A tryptophan sits in the loop at the C-terminal end of the target, a GCN5-like N-acetyltransferase from Magnetobacterium. The binding site runs from this tail across a helix to a strand near the N-terminus, and the binder is a 92-residue minibinder.

Target sequence: MQLLAVTYVLESKDKTIAFYSVLNDKVQRTTKTSKNVPNKKRHYTYPAVKIGRLGVHKDYQRIGIGRMVLDHIKKAFAYDNKTGCRFITVDAYNKPDVLSFYIKNEFMLFSESDKKDMTRLLYYDLIDIVPTWVPA

Starting binder: NEELSKKVEKIMADFRKSGASSVDDLRKLAQKILKLLEANSDGDEDDAVTKAESMIIGGVLYVSAKYKNGDIQFYVPPPGSKPLTLRLRPIN

Predicted structure:
């Protein structure tokens, strides 16, 4: 274990149907990333968590598993994290279906500078999560 | 615990058959599942549930149980056909 990332597997009856990895990251200050940050709290960078990889088994796609994984990561780092974490980041493959997946899940493109790169940076502001808790 | 997962899957299948879909219906479903999960909480075993919770994000219900060993069991709301129970665990 090198402590660089943690990988999670999502299993159904011993079959791996999805996986993802997460690691510590930071996001540069921009007008958009500071939008909901009070002026006194604005810094040059903000704490984040990066999704290193995220994959869903082909036979289980289009049934909401990818969305469930993203919603879990949003909840885990907004509410169950031991350190400050404001953003989720991902370097997504620059393919329309991949970008559309993240955008449909309320991620935003960070800039146009990577428009033609193999991957593009997207982010989600964890302050935007709006869960409704169902008490026990 | 495979028995517990089957019981939750039946509750979710019955919910789907009822045709219910309101936020209040989802809340009642979540409470029923949470009571079942908490009734099977036993702090003495590695597979014992230590915490059960549910939340609605964007109209989607998520119910989960955290095990003593840190694994998380998800009870995915019904997709188009059949509910799934999924276990999330770290790998080393």
């Amino acid at each position: 274990m090198q402590l660089l990332a943690v990988t999670y597997v999502l299993e159904s009856k011993d079959k791996t149907i999805a996986f993802y990895s997460v690691l510590n990251d930071k996001v540069q200050r921009t007008t958009k990333t500071s939008k909901n940050v009070p002026n006194k709290k604005r810094h040059y960078t903000y704490p984040a968590v990066k999704i290193g990889r995220l994959g869903v088994h082909k036979d289980y796609q289009r049934i909401g598993i990818g969305r469930m994984v993203l919603d879990h990561i949003k909840k885990a780092f907004a509410y169950d994290n031991k350190t400050g974490c404001r953003f989720i980041t991902v370097d997504a493959y620059n393919k329309p279906d991949v970008l559309s997946f993240y955008i449909k899940n309320e991620f935003m493109l960070f800039s146009e500078s990577d428009k033609k790169d193999m991957t593009r940076l997207l982010y989600y502001d964890l302050i935007d999560i709006v869960p409704t808790w169902v008490p026990a | 615990n495979e028995e517990l997962s089957k019981k939750v899957e039946k509750i979710m299948a019955d919910f789907r058959k009822s045709g219910a879909s309101s936020v209040d219906d989802l809340r009642k479903l979540a409470q029923k599942i949470l009571k079942l999960l908490e009734a099977n909480s036993d702090g003495d075993e590695d597979d014992a549930v230590t915490k059960a919770e549910s939340m609605i994000i964007g109209g989607v219900l998520y119910v989960s149980a955290k095990y003593k060993n840190g694994d998380i069991q998800f009870y995915v709301p019904p997709p188009g056909s059949k509910p799934l129970t999924l276990r999330l665990r770290p790998i080393n």

All structures here are models, and every outcome is computed rather than measured.

At the start, the binder's first strand pairs with the target's tail around that tryptophan, W133. Its middle strands cover target M68, D71 and H72 on the helix, while its fourth strand and the adjoining loop run along target T7 to E11. Each round alters the running best and is compared with it. Changes always name binder residues.

Round 1 tries A30F and R89Q, and predicted affinity decreases sharply. Binder A30 lay against target V134, while R89 formed a salt bridge with target E11. The variant cannot be placed reliably, so crowding by the ring and loss of the charge are both possible causes.

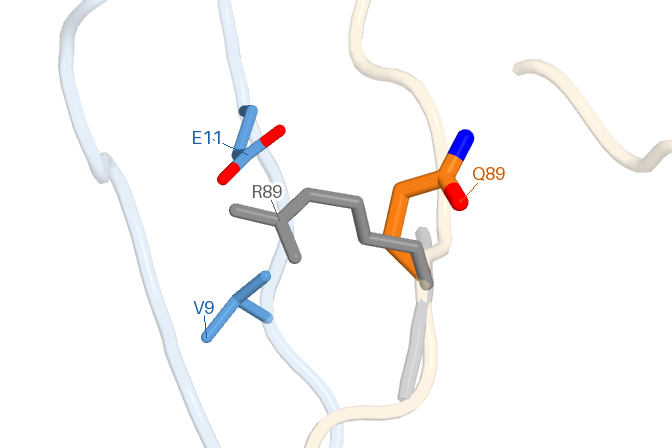
R89Q beside target V9 and E11, with the old side chain gray, the new one orange and target residues blue. Each close-up shows one of several predicted models, with close polar atoms joined by dashes; the description keeps to bonds found in a majority of the models.

Round 2 combines E53Y, L86F and R89Y, leaving predicted affinity about level. The tyrosines replace salt bridges to target K75 and E11 with hydrogen bonds, and binder R87 picks up a bridge to E11. F86 keeps target L10 and M68 but loses S12 and I17. Gains and losses may cancel, and the starting design stays.

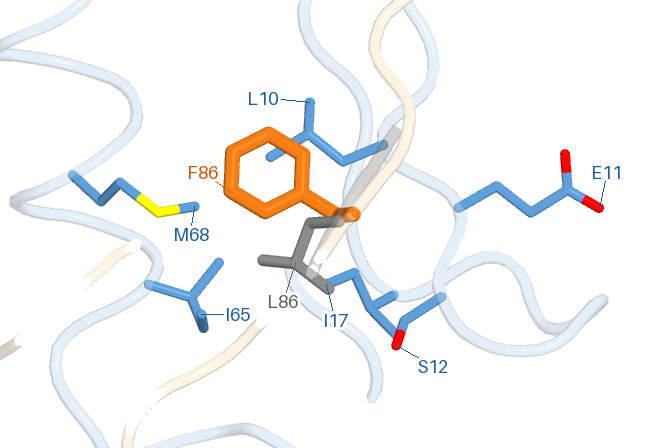
L86F with target L10, E11, S12, I17, I65 and M68.

With E53Y, V60Q and Y62Q in round 3, predicted affinity decreases steeply. No dependable binding mode emerges. Since E53Y appeared in the previous round without net harm, suspicion falls on the glutamines, particularly the one replacing a ring that lay on target M68 and D71.

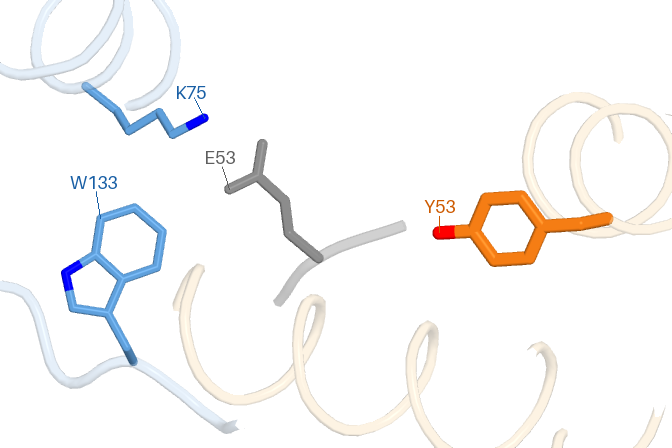
E53Y, laid onto the earlier design's pose, near target K75 and W133.

Round 4 brings L34M and P90R, and predicted affinity increases. In the fourth strand, proline touched only target Y8, whereas arginine also reaches V6, and binder N92 gains contacts with target V6 and T7. M34, in the second helix, loses the leucine's contact with target A136. Better strand pairing without proline is plausible, though neither change is tested alone. Both enter the running best.

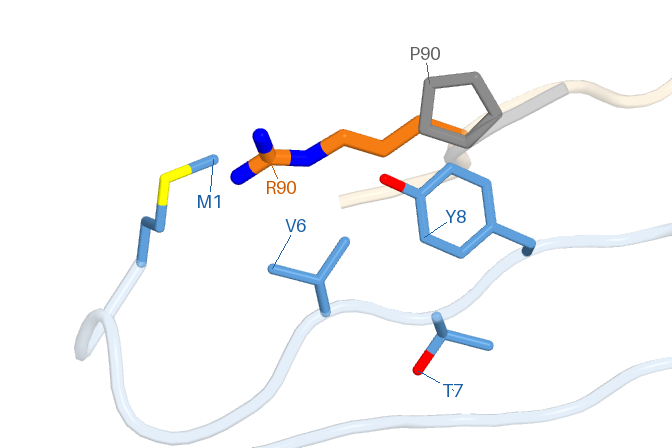
P90R with target M1, V6, T7 and Y8.

Predicted affinity decreases in round 5, which makes I56V, Y62W and N92W. V56 loses the isoleucine's packing on target T132 and W133. W62 trades target D71 for I65, and W92 touches target M1 but gives up hydrogen bonds to the backbone of A5 and T7. Any of these losses could contribute.

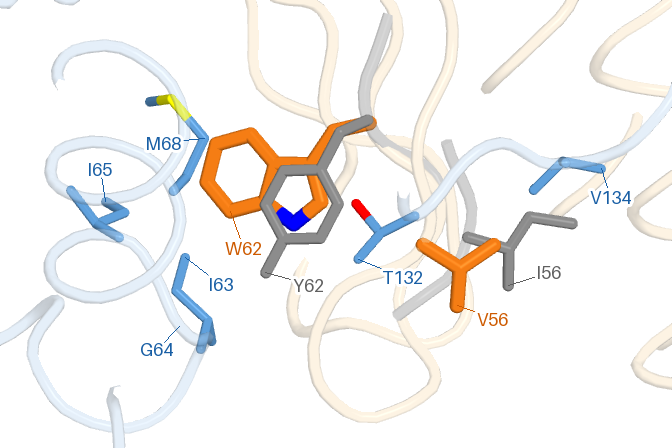
Y62W and I56V, with the old binder laid onto the new pose, near target I63, G64, I65, M68, T132 and V134.

Round 6 makes Y62F alone, and predicted affinity increases. This second-strand tyrosine hydrogen-bonded to target D71. Without the hydroxyl, the ring settles among target G64, I65, M68 and W133, and binder A52 gains a backbone hydrogen bond with target A136. A nonpolar seat appears to be worth more than the bond to D71. F62 is carried forward.

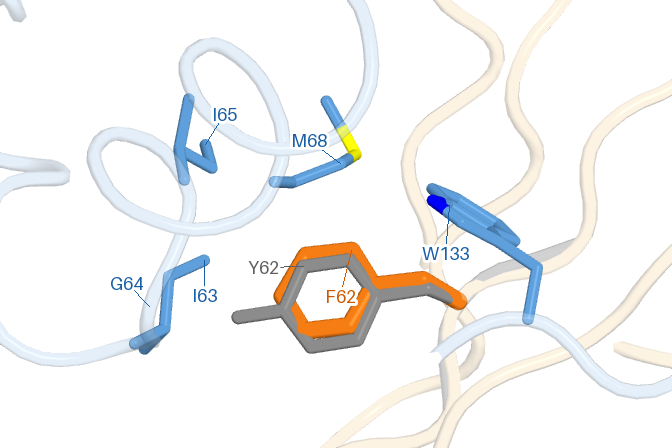
Y62F, with the old binder laid onto the new pose, among target I63, G64, I65, M68 and W133.

A52V follows in round 7, with a large decrease in predicted affinity. The binder shifts, this first-strand position loses its backbone bond to target A136, and binder E53 leaves target W133. A branched side chain may fit poorly where the strand meets the tail.

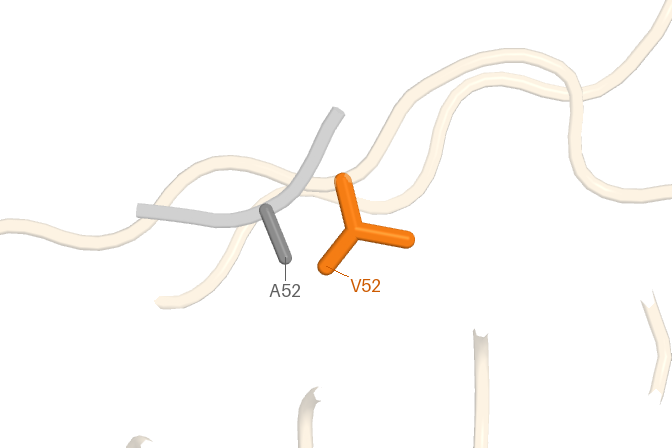
A52V, with no target residue close enough to be drawn.

Round 8 introduces V60P, F74L and L88V, and predicted affinity decreases greatly. Binder V60 touched target I63, F74 lay against target L10, M68, H72 and W133, and L88 covered target Y8, L10, Y20 and H72. The modelled placement becomes uncertain, perhaps because smaller side chains leave gaps or proline distorts the second strand.

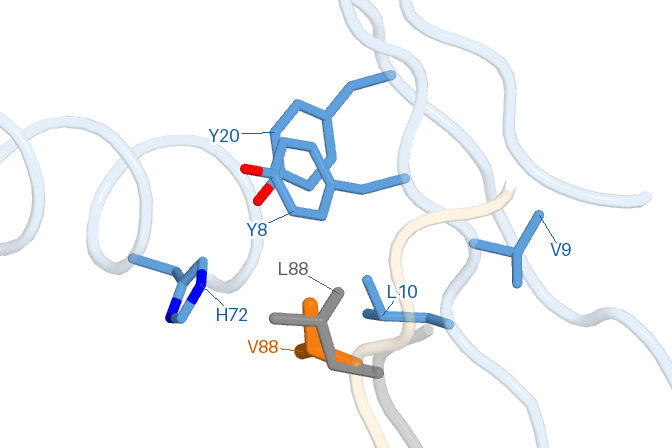
L88V with target Y8, V9, L10, Y20 and H72.

For F62Y and N92Q in round 9, predicted affinity decreases markedly. Y62 returns to target D71, abandoning G64, I65 and W133. The longer Q92 only grazes the target, without asparagine's hydrogen bonds to the backbone of A5 and T7. Either could be costly.

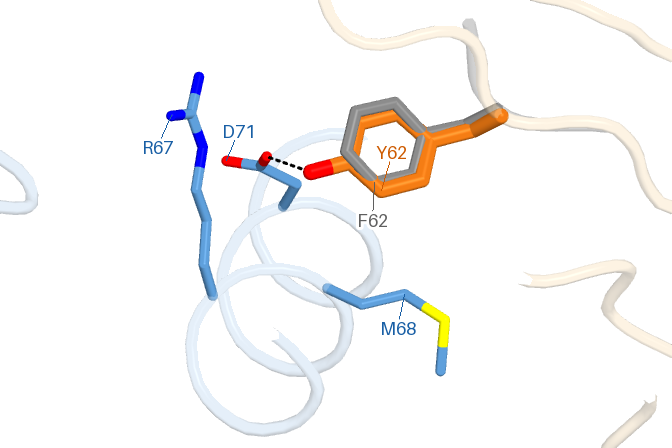
F62Y, with the old binder laid onto the new pose, beside target R67, M68 and D71.

Round 10 joins A52S, E53A and S64K, and predicted affinity increases. S52 keeps the backbone bond to target A136. A53 gives up the salt bridge with target K75 but still touches W133, as does binder K64, and binder I57 gains target M68. The bridge seems dispensable, though no single change can be credited. The running best takes all three.

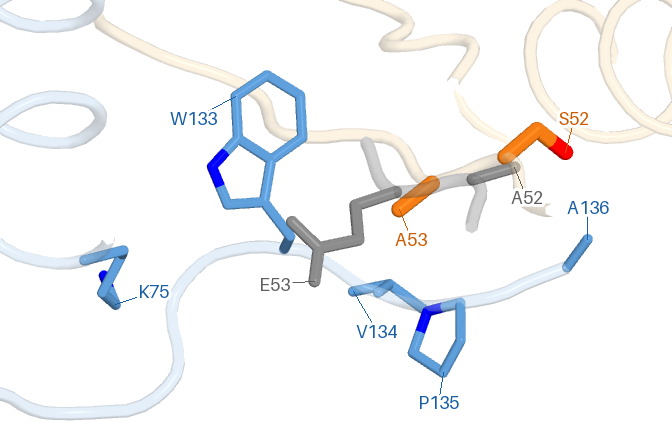
E53A and A52S beside target K75, W133, V134, P135 and A136.

In round 11, M55L, F62R and L84F produce a sharp decrease in predicted affinity. Binder M55 spanned target M68, D71, T132 and W133, and L84 touched target Y60. The model finds no convincing arrangement. A charge in F62's nonpolar seat is a likely liability, but it is not isolated.

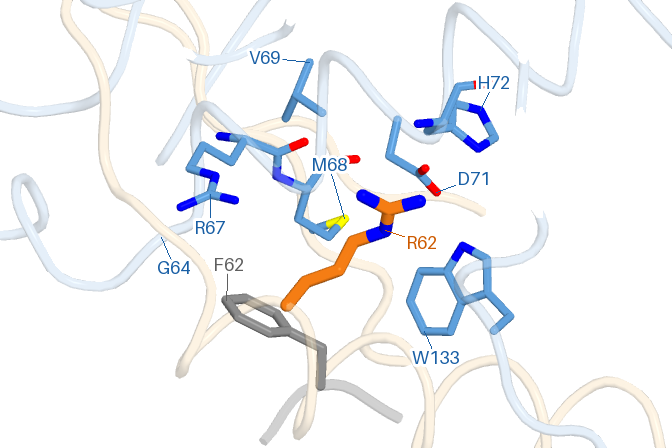
F62R, laid onto the earlier design's pose, with target G64, R67, M68, V69, D71, H72 and W133.

Round 12 tests A53E, I72T and F74Y, and predicted affinity decreases substantially. E53 adds contact with target V134 and P135, T72 loses a marginal touch on target H72, and Y74 keeps target L10, M68 and W133. These contacts do not explain the drop, though burying polar groups may cost something.

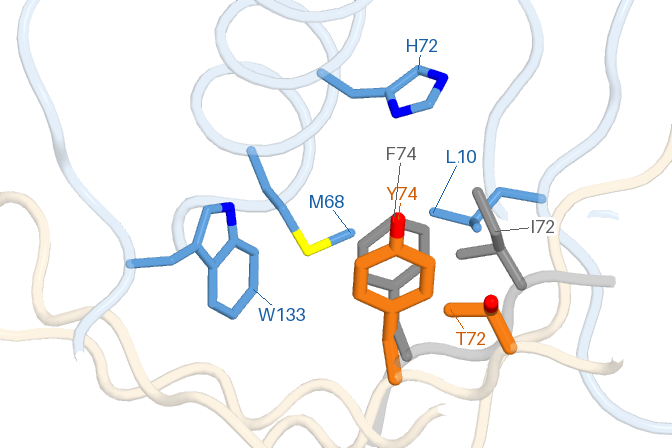
F74Y and I72T with target L10, M68, H72 and W133.

Round 13 pairs I57E with I91V, and predicted affinity decreases. E57 exchanges packing on target R67 and M68 for a salt bridge with R67, while V91 keeps the isoleucine's contacts with target T7 and V9. The new bridge may not repay the lost nonpolar cover, although the shorter valine could also matter.

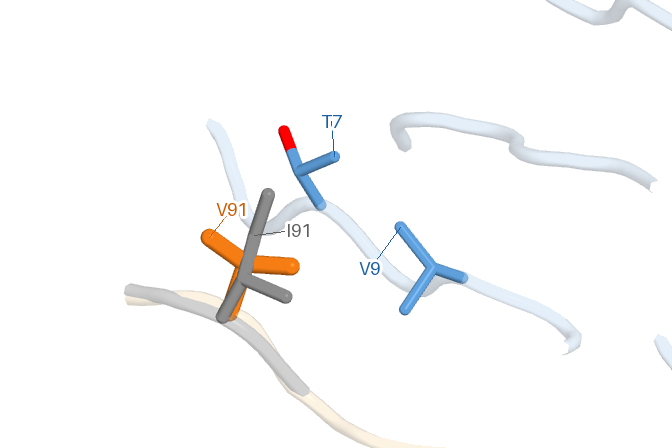
I91V against target T7 and V9.

S52V, alone in round 14, decreases predicted affinity considerably. This time valine keeps the backbone bond to target A136 and even packs against it, but binder M55 and I57 lose target M68, and binder V60 loses target I63. As in round 7, branching here seems to loosen the fit on the helix.

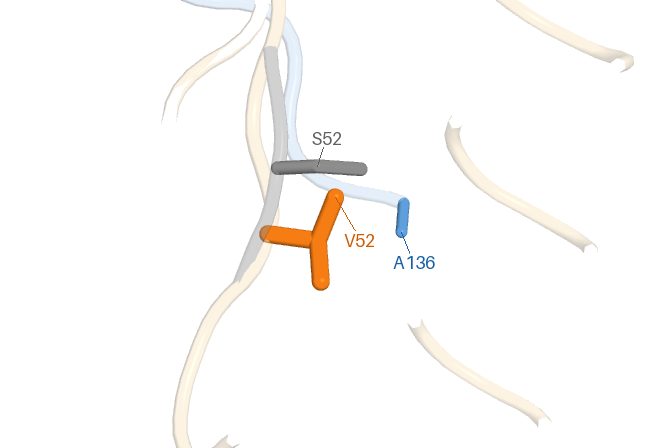
S52V next to target A136.

Round 15 makes L86Q, and the decrease in predicted affinity is large. Glutamine touches target L10 and I17 just as leucine did, so the neighbours alone give no explanation. A polar amide is probably a poor partner for these hydrocarbon side chains.

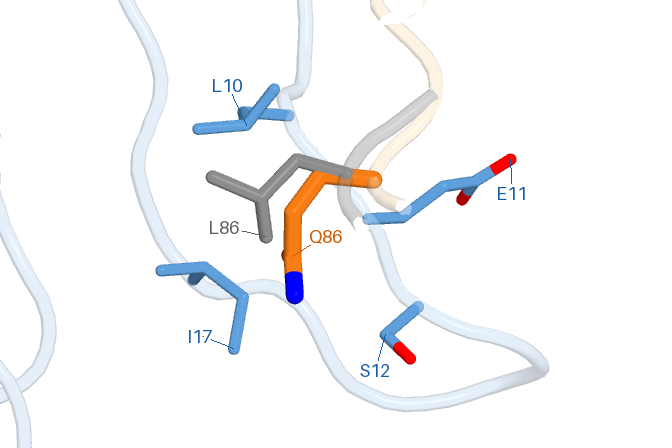
L86Q with target L10, E11, S12 and I17.

With F62Y by itself in round 16, predicted affinity decreases sharply. The ring stays on target M68 and W133, and its hydroxyl bonds to the backbone of target G64. Yet it loses target I65, and binder I57 and V60 slip off the helix. The hydroxyl appears to hinder close packing even when it finds a partner.

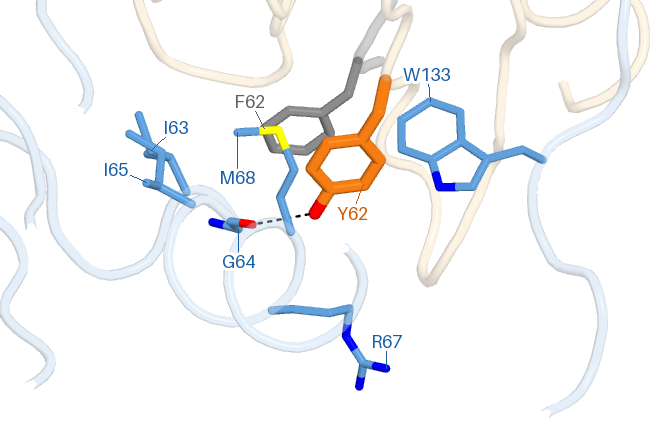
F62Y among target I63, G64, I65, R67, M68 and W133.

Round 17 groups S52V, K64S and F74Y, and predicted affinity decreases heavily. V52 and S64 still touch target A136 and W133 respectively, but Y74 loses steady contact with target L10, M68 and W133. S52V was damaging by itself, so the share of the others is unclear.

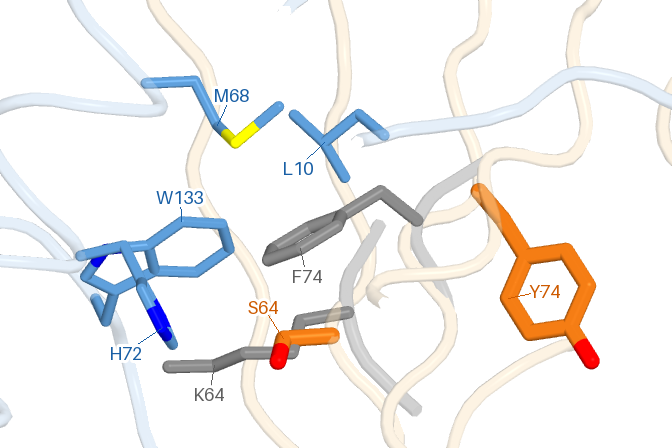
F74Y and K64S with target L10, M68, H72 and W133.

L86K and R89K, in round 18, bring a steep decrease in predicted affinity. The complex cannot be modelled with any certainty. Lysine could in principle preserve R89's salt bridge with target E11, so the charge facing target L10 and I17 from binder position 86 is the likelier problem.

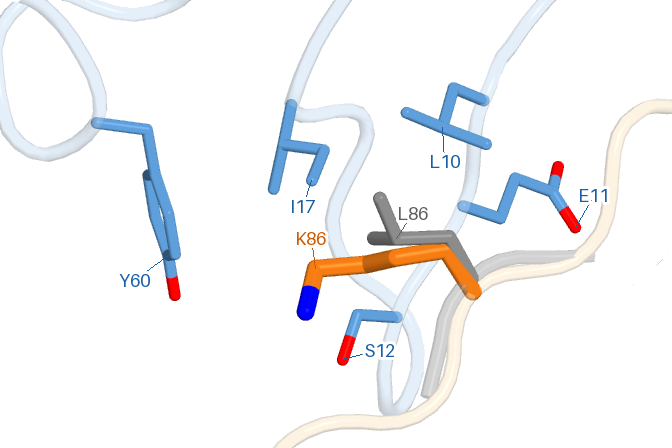
L86K with target L10, E11, S12, I17 and Y60.

Round 19 applies T85R, L86N and L88A, and predicted affinity decreases greatly. The binder has no well-defined position. Its T85 made a backbone hydrogen bond to target S12, while the leucines covered target Y8, L10, I17 and H72. Removing both probably strips the fourth strand of its nonpolar grip.

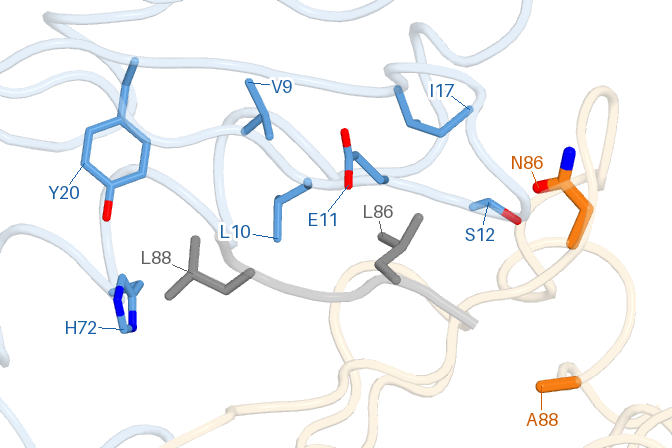
L86N and L88A, laid onto the earlier design's pose, with target V9, L10, E11, S12, I17, Y20 and H72.

The best design overall comes from round 10 and carries L34M, A52S, E53A, Y62F, S64K and P90R. Its predicted affinity is far above that of the start, and its interface is modelled with confidence.

Final binder: NEELSKKVEKIMADFRKSGASSVDDLRKLAQKIMKLLEANSDGDEDDAVTKSASMIIGGVLFVKAKYKNGDIQFYVPPPGSKPLTLRLRRIN

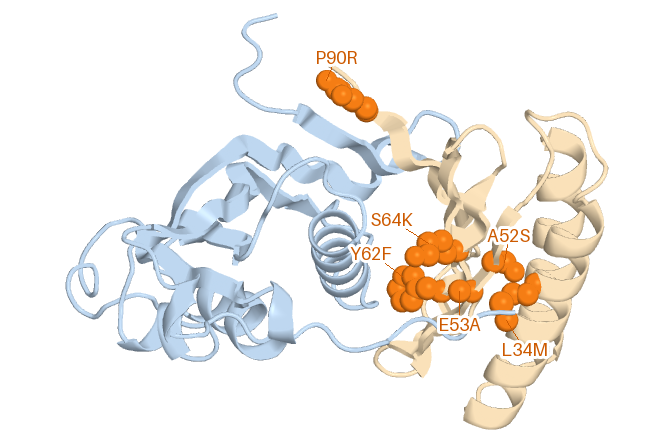
The whole final complex, with the target pale blue, the binder pale orange and side chains that differ from the start as orange spheres.

The predictions favor a binder that pairs its backbone with both the target's tail and its N-terminal strand, with nonpolar packing in between. The clearest preferences, each tested alone, are phenylalanine over tyrosine at binder position 62, against target I65, M68 and W133; leucine over glutamine at 86, against target L10 and I17; and alanine or serine over valine at 52, beside target A136.

Combined changes give weaker support for keeping binder M55, I57 and F74 over target M68, and L88 over target Y8, L10 and H72. They also favor arginine at binder position 90, asparagine at 92 for its bonds to the target backbone, and alanine at 53 with lysine at 64 beside target W133. The models suggest avoiding branching at 52, polar or charged groups at 62 and 86, and trading nonpolar packing for a hydrogen bond or salt bridge on the target's helix.